Target, a bacterial non-heme iron oxygenase ferredoxin subunit: MAMEKIAKLEDIPEGTMQHVEVGLEDVAIYHTSDGVYATSDVCTHASEQLSRGRLDGCIVACPKHGGKFDVRTGAAVAFPCVIPLQTFPVEIRDGMVYVDVD

Starting antibody Fv, with heavy chain (HC) and light chain (LC) residues labelled by chain and numbered sequentially: VH: EVQLVQSGAEVKKPGESLKISCKGSGYTFANSIISWVRQMPGKGLEWMGFIFPKVSKTNYAPSFQGQVTISADKSISTAYLQWSSLKASDTAMYYCARLSTRIRGVALDSWGQGTLVTVSS VL: DIQMTQSPSSLSASVGDRVTITCRASQSVEDRLAWYQQKPGKAPKLLIYAASNLQSGVPSRFSGSGSGTDFTLTISSLQPEDFATYYCQQVLTVPLTFGQGTKVEIK

Folding the sequences together gives this model.
């Protein structure tokens, strides 16, 4: 599957995140001051949607156990999260967000 | 297809150093964890630790903390397991394996062929 | 650390038999449980991820069930190529502990 158009960037205000389903993946889109990123929306420590948690800069906090990830790399940055998130390439073209989940 | 190719078998003496390698292909190496797994002769699988190459972050099982070093070189898609001073009890088969987090699941979905390390006096 | 205990440690069965292997975690791992098959002299091979999902290319006679602390791998009709050792592994948190293994011998 190639890059898939999923949303207008203006519909995802800076500092926010959105859940989307792309193919078989549950994906979170993060609009940070550093850019737009995409990861799996499923916390690797628990079966929780990260998009229902909190986003502080580029750090998303899982709502259940308080573990945290860096959305730019997928890296776990706070216990109890240890296993990183799957990341996906993002492109912005003509104000639209594209994601590749392949 | 995803492949992990490990360095060849080693025969060493106690006290010698050793660094074995695991080269990944068919995926974006930096984006997936590489685990190392020990299997002593006739025994089960033991998880030793892993590295997330993108940020060079490692985690070790307690029994291996301080006993081995796990590292990676992203520029050549290679992870390493190394000992500064081998012991006879390090004689085992060592596997590397990729930890997948795709499609709502976590598992070691691709395994290297193994590197047999024999340490004898 | 989360301990993983498999039962039985070994078993013998005939071709066509239904085989059941259990795995028990010392505390809940939710569905973060994988099953592997290892044949003599070969690297392990992933069979089941997330407790019940069949890995691509794995025959449908293999199935997994359970959540929390109690998990089961089932082979609905044992085949000659299923002679192997089977391992569970929890992948909720480090250390990512394996069970001790279950050796399946075909009679």

All structures and effects described here are computed, and none has been confirmed by experiment.

## Mutant 1: HC Phe52Tyr, HC Val106Ile, LC Glu30Asp

HC Phe52 packs against the target's Ala75 and Pro84, HC Val106 grazes Ile83, and LC Glu30 forms a salt bridge with Lys64. Together, the substitutions are predicted to be beneficial, and this mutant becomes the baseline.

HC Tyr52 keeps the ring's packing and adds a hydrogen bond to the Thr73 backbone, while the larger HC Ile106 packs against Thr44 and Ile83. LC Asp30 loses the salt bridge. Elsewhere, HC Lys54 gains a hydrogen bond to Thr87, and LC Arg32 one to Ser47. The gains probably outweigh the loss, though no substitution can be credited alone.

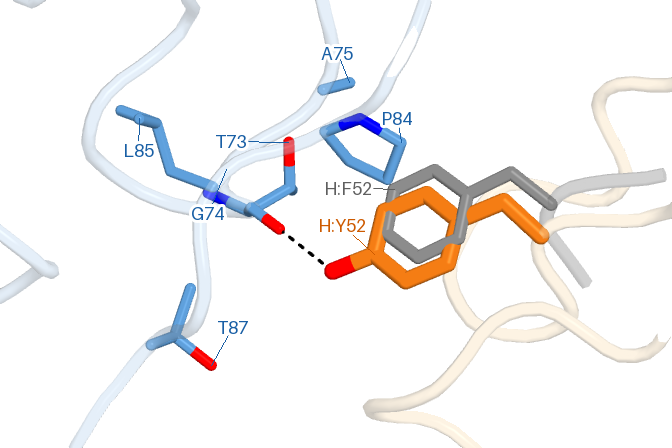
HC Phe52Tyr near Thr73, Ala75 and Pro84, with the old side chain gray, the new one orange and the target blue. Dashes in these pictures mark polar contacts in a single prediction; the description keeps to bonds found in a majority of the models.

## Mutant 2: HC Thr101Asp

HC Thr101 lightly touches the target from Ile83 to Gln86. The substitution is predicted to be deleterious. Aspartate packs only against Gln86, and HC Ile106 loses Thr44. A charge may be poorly accommodated beside this largely nonpolar stretch.

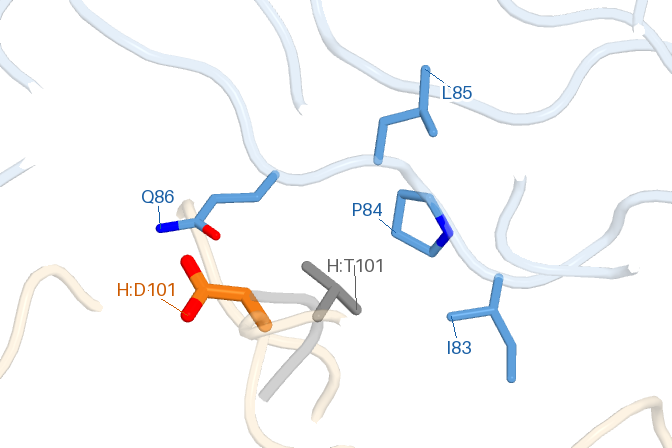
HC Thr101Asp beside Ile83, Pro84, Leu85 and Gln86.

## Mutant 3: HC Phe50Trp, HC Arg104Ser, LC Arg32Gln

HC Phe50 brushes Val82 and Ile83, and HC Arg104 pairs with Asp26. LC Arg32 packs against Thr44 and hydrogen-bonds to Ser47 and the backbone of Cys43 and Thr44. The prediction for this combination is strongly deleterious, with no reliable placement of the antibody. Losing two well-connected arginines is a plausible cause, although the bulky tryptophan could contribute.

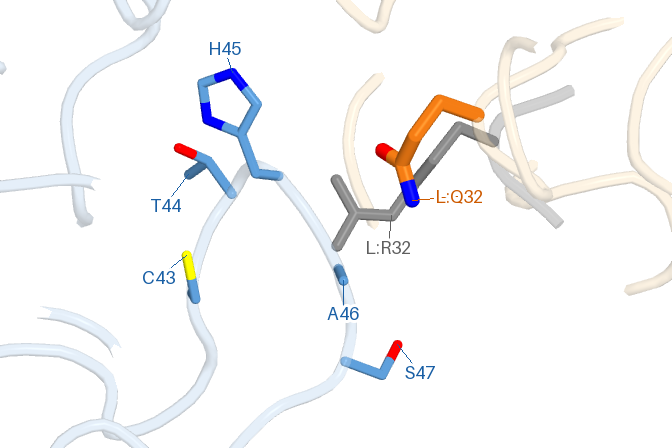
LC Arg32Gln near Cys43, Thr44 and Ser47.

## Mutant 4: HC Phe50Tyr, LC Asp30Gly, LC Val94Ala

HC Phe50 sits loosely against Val82 and Ile83, LC Asp30 grazes His45, and LC Val94 packs against Val82. These substitutions are predicted to be deleterious.

HC Tyr50 packs against Val82 and hydrogen-bonds to its backbone, but LC Ala94 hardly reaches that residue and LC Gly30 makes no stable contact. Lost nonpolar packing may cost more than the new bond returns.

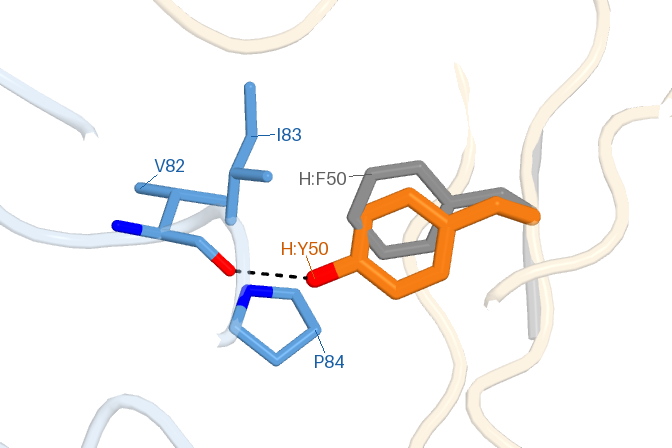
HC Phe50Tyr beside Val82, Ile83 and Pro84.

## Mutant 5: LC Val29Ile

LC Val29 has no persistent contact with the target. Its replacement is predicted to be neutral, and the baseline stays. Isoleucine makes no lasting contact either, so its extra carbon apparently adds nothing to the interface.

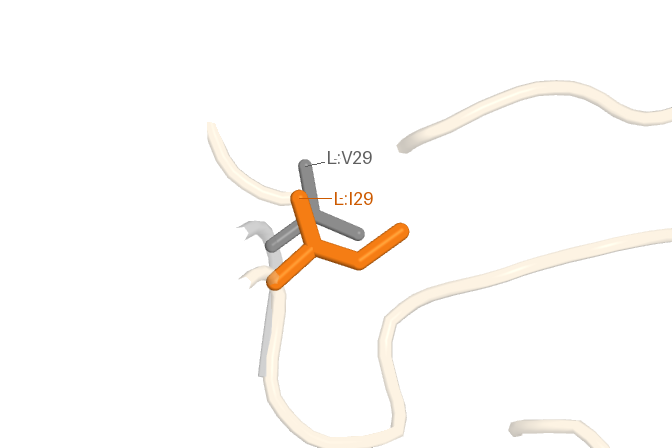
LC Val29Ile, with no target residue close enough to show.

## Mutant 6: HC Tyr52Asp, HC Val55Ile, LC Val94Thr

HC Tyr52 bonds to the Thr73 backbone and covers Ala75 and Pro84. HC Val55 touches Thr73 and Ala75, and LC Val94 meets Val82. A deleterious effect is predicted.

HC Asp52 only grazes Pro84, HC Ile55 keeps just Thr73, and HC Leu99 loses Ile83, while LC Thr94 still packs against Val82. Exchanging a ring for a small charged group over a nonpolar surface is the likeliest cause.

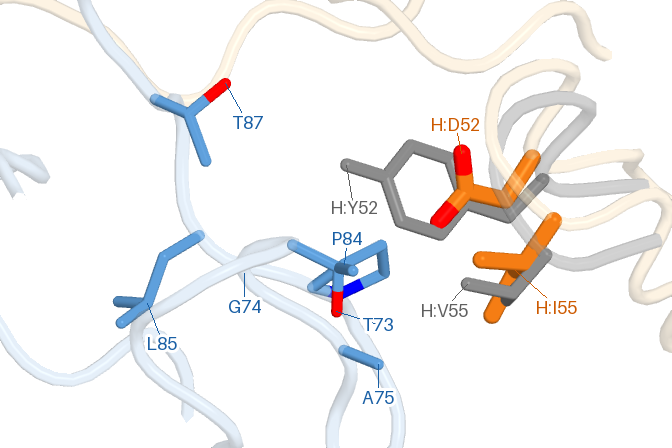
HC Tyr52Asp and HC Val55Ile near Thr73, Ala75 and Pro84.

## Mutant 7: HC Lys54Ser, HC Asn59Ile, LC Arg32Leu

HC Lys54 packs against Thr73 and bonds to Thr87, HC Asn59 brushes Val82, and LC Arg32 engages Cys43, Thr44 and Ser47. This mutant is predicted to be strongly deleterious, and its binding mode is uncertain. Leucine's side chain cannot form hydrogen bonds and serine lacks lysine's reach, so two polar attachments may be lost at once.

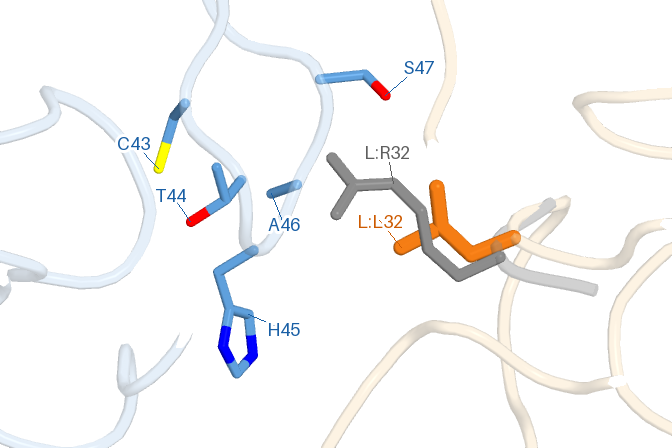
LC Arg32Leu near Cys43, Thr44 and Ser47.

## Mutant 8: HC Thr101Tyr, HC Ile103Tyr, LC Arg32Ser

HC Thr101 skims Ile83 through Gln86, HC Ile103 packs against Glu25, and LC Arg32 holds the loop around Thr44. The net effect is predicted to be deleterious.

HC Tyr101 packs along Ile83 through Gln86, and HC Tyr103 covers Leu24 and Glu25, bonding to the latter through its own backbone. LC Ser32, however, has no stable contact. Its loss of the loop may mask a gain from either tyrosine.

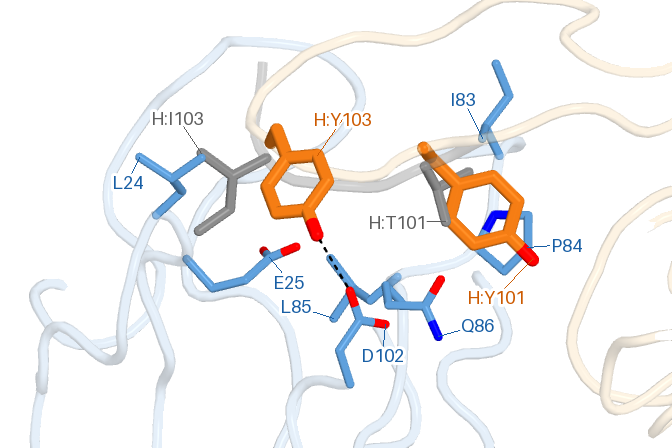
HC Thr101Tyr and HC Ile103Tyr near Leu24, Glu25 and Ile83 through Gln86.

## Mutant 9: HC Tyr52Arg, HC Arg102Lys, HC Ile103Gln

HC Tyr52 contacts Thr73, Ala75 and Pro84, and HC Ile103 lies against Glu25. HC Arg102 forms a salt bridge with Glu25, packs against Gln86 and bonds to the Val101 backbone. The predicted result is strongly deleterious, with no dependable structure for the complex. Two packing residues become more polar, and lysine offers fewer hydrogen-bond donors than arginine. Any of these changes could matter.

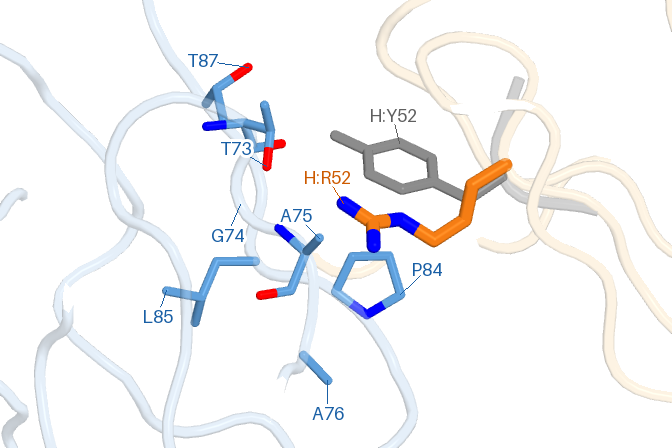
HC Tyr52Arg, laid onto the baseline's pose, near Thr73, Ala75 and Pro84.

## Mutant 10: HC Pro53Val

HC Pro53 makes no lasting contact with the target. The substitution is predicted to be beneficial and is carried into the baseline.

Valine makes none either, but HC Phe50 now packs against Val82 and Pro84, and HC Asn59 against Val82, while HC Leu99 loses Ile83. Removing proline's backbone constraint may let the loop settle more closely on this nonpolar patch.

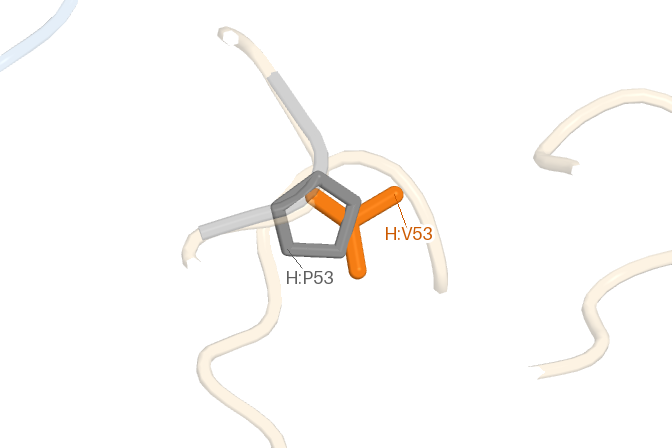
HC Pro53Val, with no target residue close enough to show.

## Mutant 11: HC Ile33Val

HC Ile33 packs against Pro84. Shortening it is predicted to be neutral, so isoleucine stays. Valine preserves the contact, and shifts elsewhere seem to cancel: HC Thr101 gains Pro84 and Gln86, HC Phe50 loses Pro84, and HC Ile103 trades Leu24 and Glu25 for Val42.

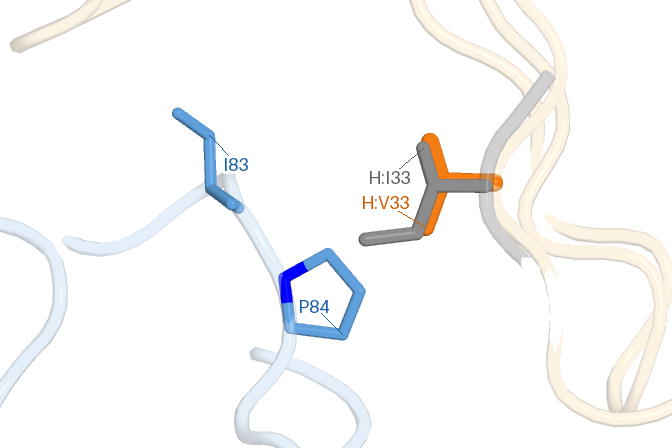
HC Ile33Val beside Ile83 and Pro84.

## Mutant 12: LC Arg32Asp

LC Arg32 hydrogen-bonds to Ser47 and the backbone of Cys43 and Thr44. This single substitution is predicted to be strongly deleterious, leaving the antibody without a credible pose. The loop probably needs a long hydrogen-bond donor to reach its backbone carbonyls, which also fits the setbacks in mutants carrying glutamine, leucine or serine here.

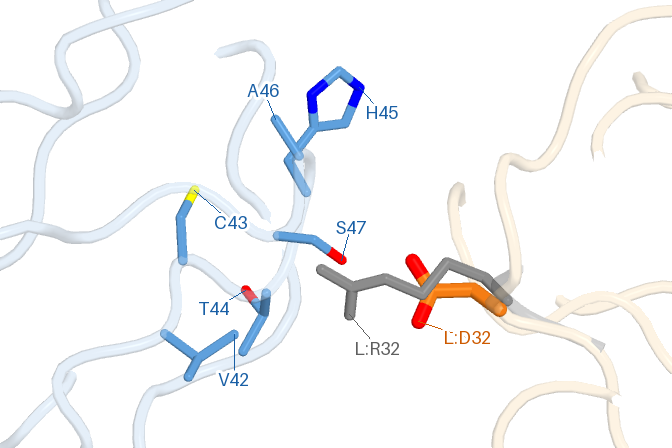
LC Arg32Asp, laid onto the baseline's pose, near Cys43, Thr44 and Ser47.

## Mutant 13: HC Arg102Asn

HC Arg102 links Glu25, Gln86 and the Val101 backbone. Asparagine is predicted to be deleterious. It merely brushes Gln86, and neighboring HC Ile103 loses Leu24 and its backbone bond to Glu25, despite new packing against Glu25 and Ser40. A short, uncharged side chain apparently cannot span this acidic site.

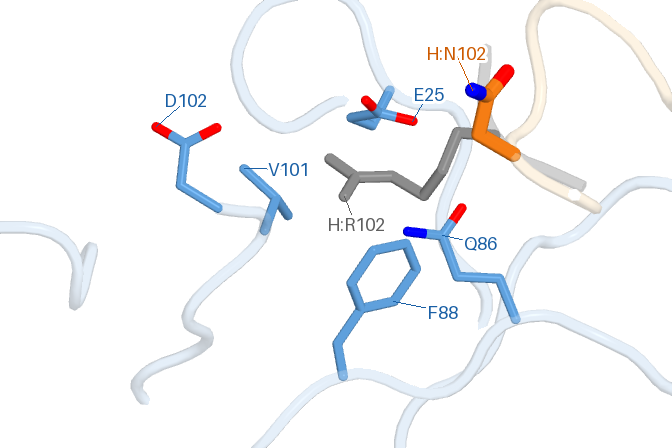
HC Arg102Asn near Glu25, Gln86, Val101 and Asp102.

## Mutant 14: HC Phe50Asn

HC Phe50 now packs against Val82, Ile83 and Pro84. The predicted effect of replacing it is strongly deleterious. Asparagine makes no stable contact, HC Lys57 loses its bond to the Ala76 backbone, and HC Asn59 loses Val82. The ring likely both covers the nonpolar patch and supports its neighbors.

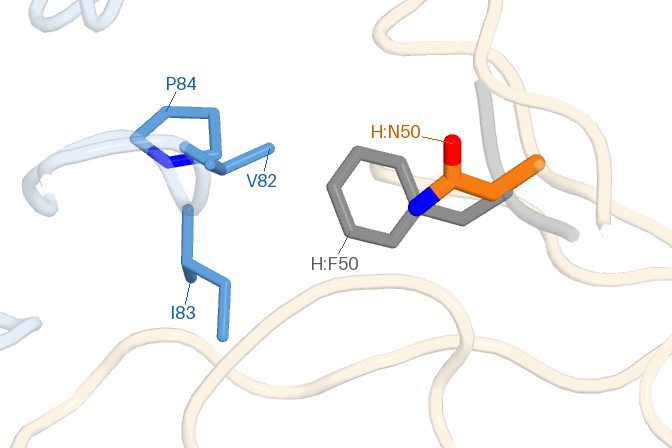
HC Phe50Asn beside Val82, Ile83 and Pro84.

## Mutant 15: HC Ile103Tyr

HC Ile103 packs against Leu24 and bonds to Glu25 through its own backbone. Tyrosine is predicted to be beneficial and joins the baseline.

It keeps both interactions and adds packing against Glu25, probably thanks to its broader ring, while HC Leu99 regains Ile83. This suggests that the other substitutions in mutant 8 hid its benefit.

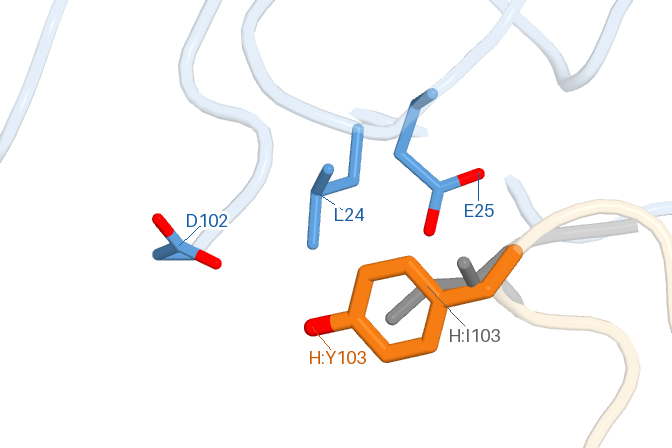
HC Ile103Tyr near Leu24, Glu25 and Asp102.

## Mutant 16: HC Leu99Trp

HC Leu99 packs against Ile83. Enlarging it is predicted to be strongly deleterious. Tryptophan finds no stable contact, and LC Arg32 loses its bonds to the Cys43 and Thr44 backbone, although LC Asp31 gains one to Ser47. The bulky ring may not fit, shifting the light chain's hold on the target.

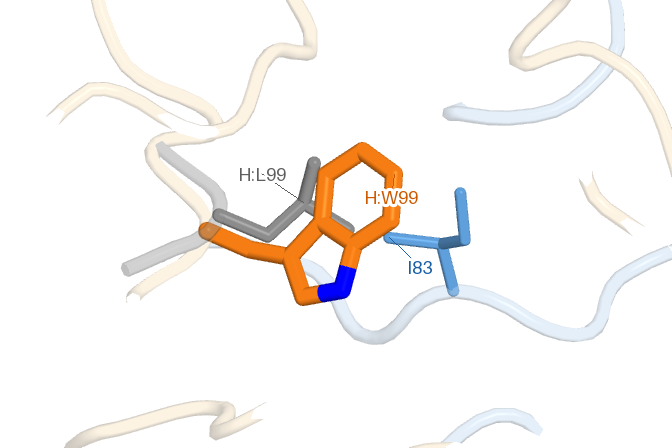
HC Leu99Trp beside Ile83.

## Mutant 17: HC Tyr52Phe, HC Arg102Ile, HC Arg104Tyr

HC Tyr52 bonds to the Thr73 backbone. HC Arg102 now forms salt bridges with Glu25 and Asp102, and HC Arg104 with Asp26. Prediction makes this set strongly deleterious, and no convincing complex emerges. Since the starting antibody has a modelled interface with HC Phe52, removing both positive charges from the acidic patch is the more likely cause.

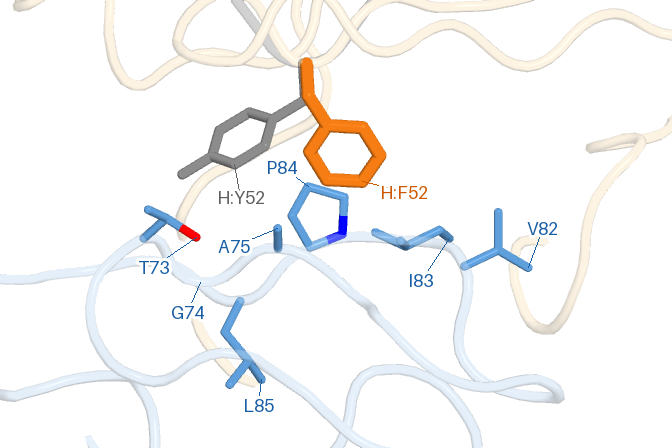
HC Tyr52Phe, laid onto the baseline's pose, near Thr73, Ala75 and Pro84.

## Mutant 18: LC Val94Ile

LC Val94 packs against Val82. The substitution is predicted to be neutral and is not kept. Isoleucine makes the same contact, suggesting that valine is already large enough.

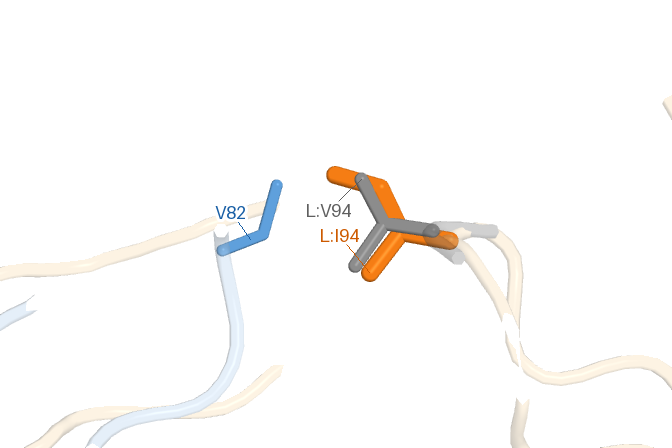
LC Val94Ile beside Val82.

## The resulting antibody

The best design is mutant 15, which carries HC Phe52Tyr, HC Pro53Val, HC Ile103Tyr, HC Val106Ile and LC Glu30Asp. It has a confidently modelled interface and is predicted to bind far better than the starting antibody.

Its sequence: VH: EVQLVQSGAEVKKPGESLKISCKGSGYTFANSIISWVRQMPGKGLEWMGFIYVKVSKTNYAPSFQGQVTISADKSISTAYLQWSSLKASDTAMYYCARLSTRYRGIALDSWGQGTLVTVSS VL: DIQMTQSPSSLSASVGDRVTITCRASQSVDDRLAWYQQKPGKAPKLLIYAASNLQSGVPSRFSGSGSGTDFTLTISSLQPEDFATYYCQQVLTVPLTFGQGTKVEIK

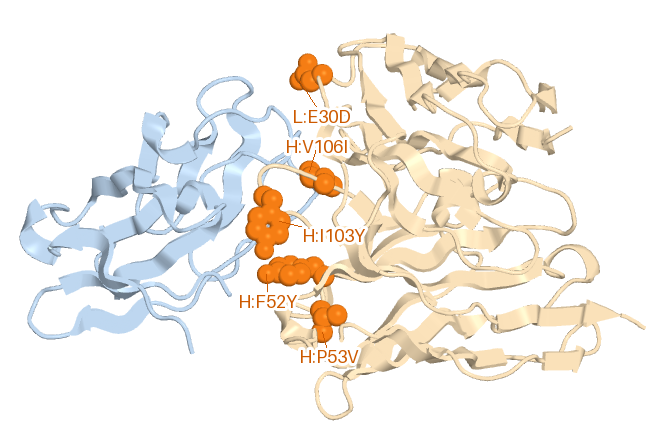
The final complex, with the target pale blue, the antibody pale orange and the substituted side chains as orange spheres.

## What this target wants

Over the target's Val82, Ile83 and Pro84, the predictions favor well-fitted nonpolar side chains: phenylalanine at HC 50, leucine at HC 99, isoleucine at HC 106, and valine or isoleucine at HC 33 and LC 94. Tyrosine suits HC 52, where it covers Ala75 and Pro84 and bonds to the Thr73 backbone. Valine is favored over proline at HC 53, apparently through an indirect effect.

The predictions also favor arginine at LC 32 for the loop from Cys43 to Ser47, and at HC 102 for Glu25 and Asp102. HC Arg104 pairs with Asp26, though it is never tested alone, and tyrosine at HC 103 covers Leu24 and Glu25.

The changes they disfavor are removing those arginines, placing small polar or charged side chains against the nonpolar patch, and putting tryptophan at HC 99.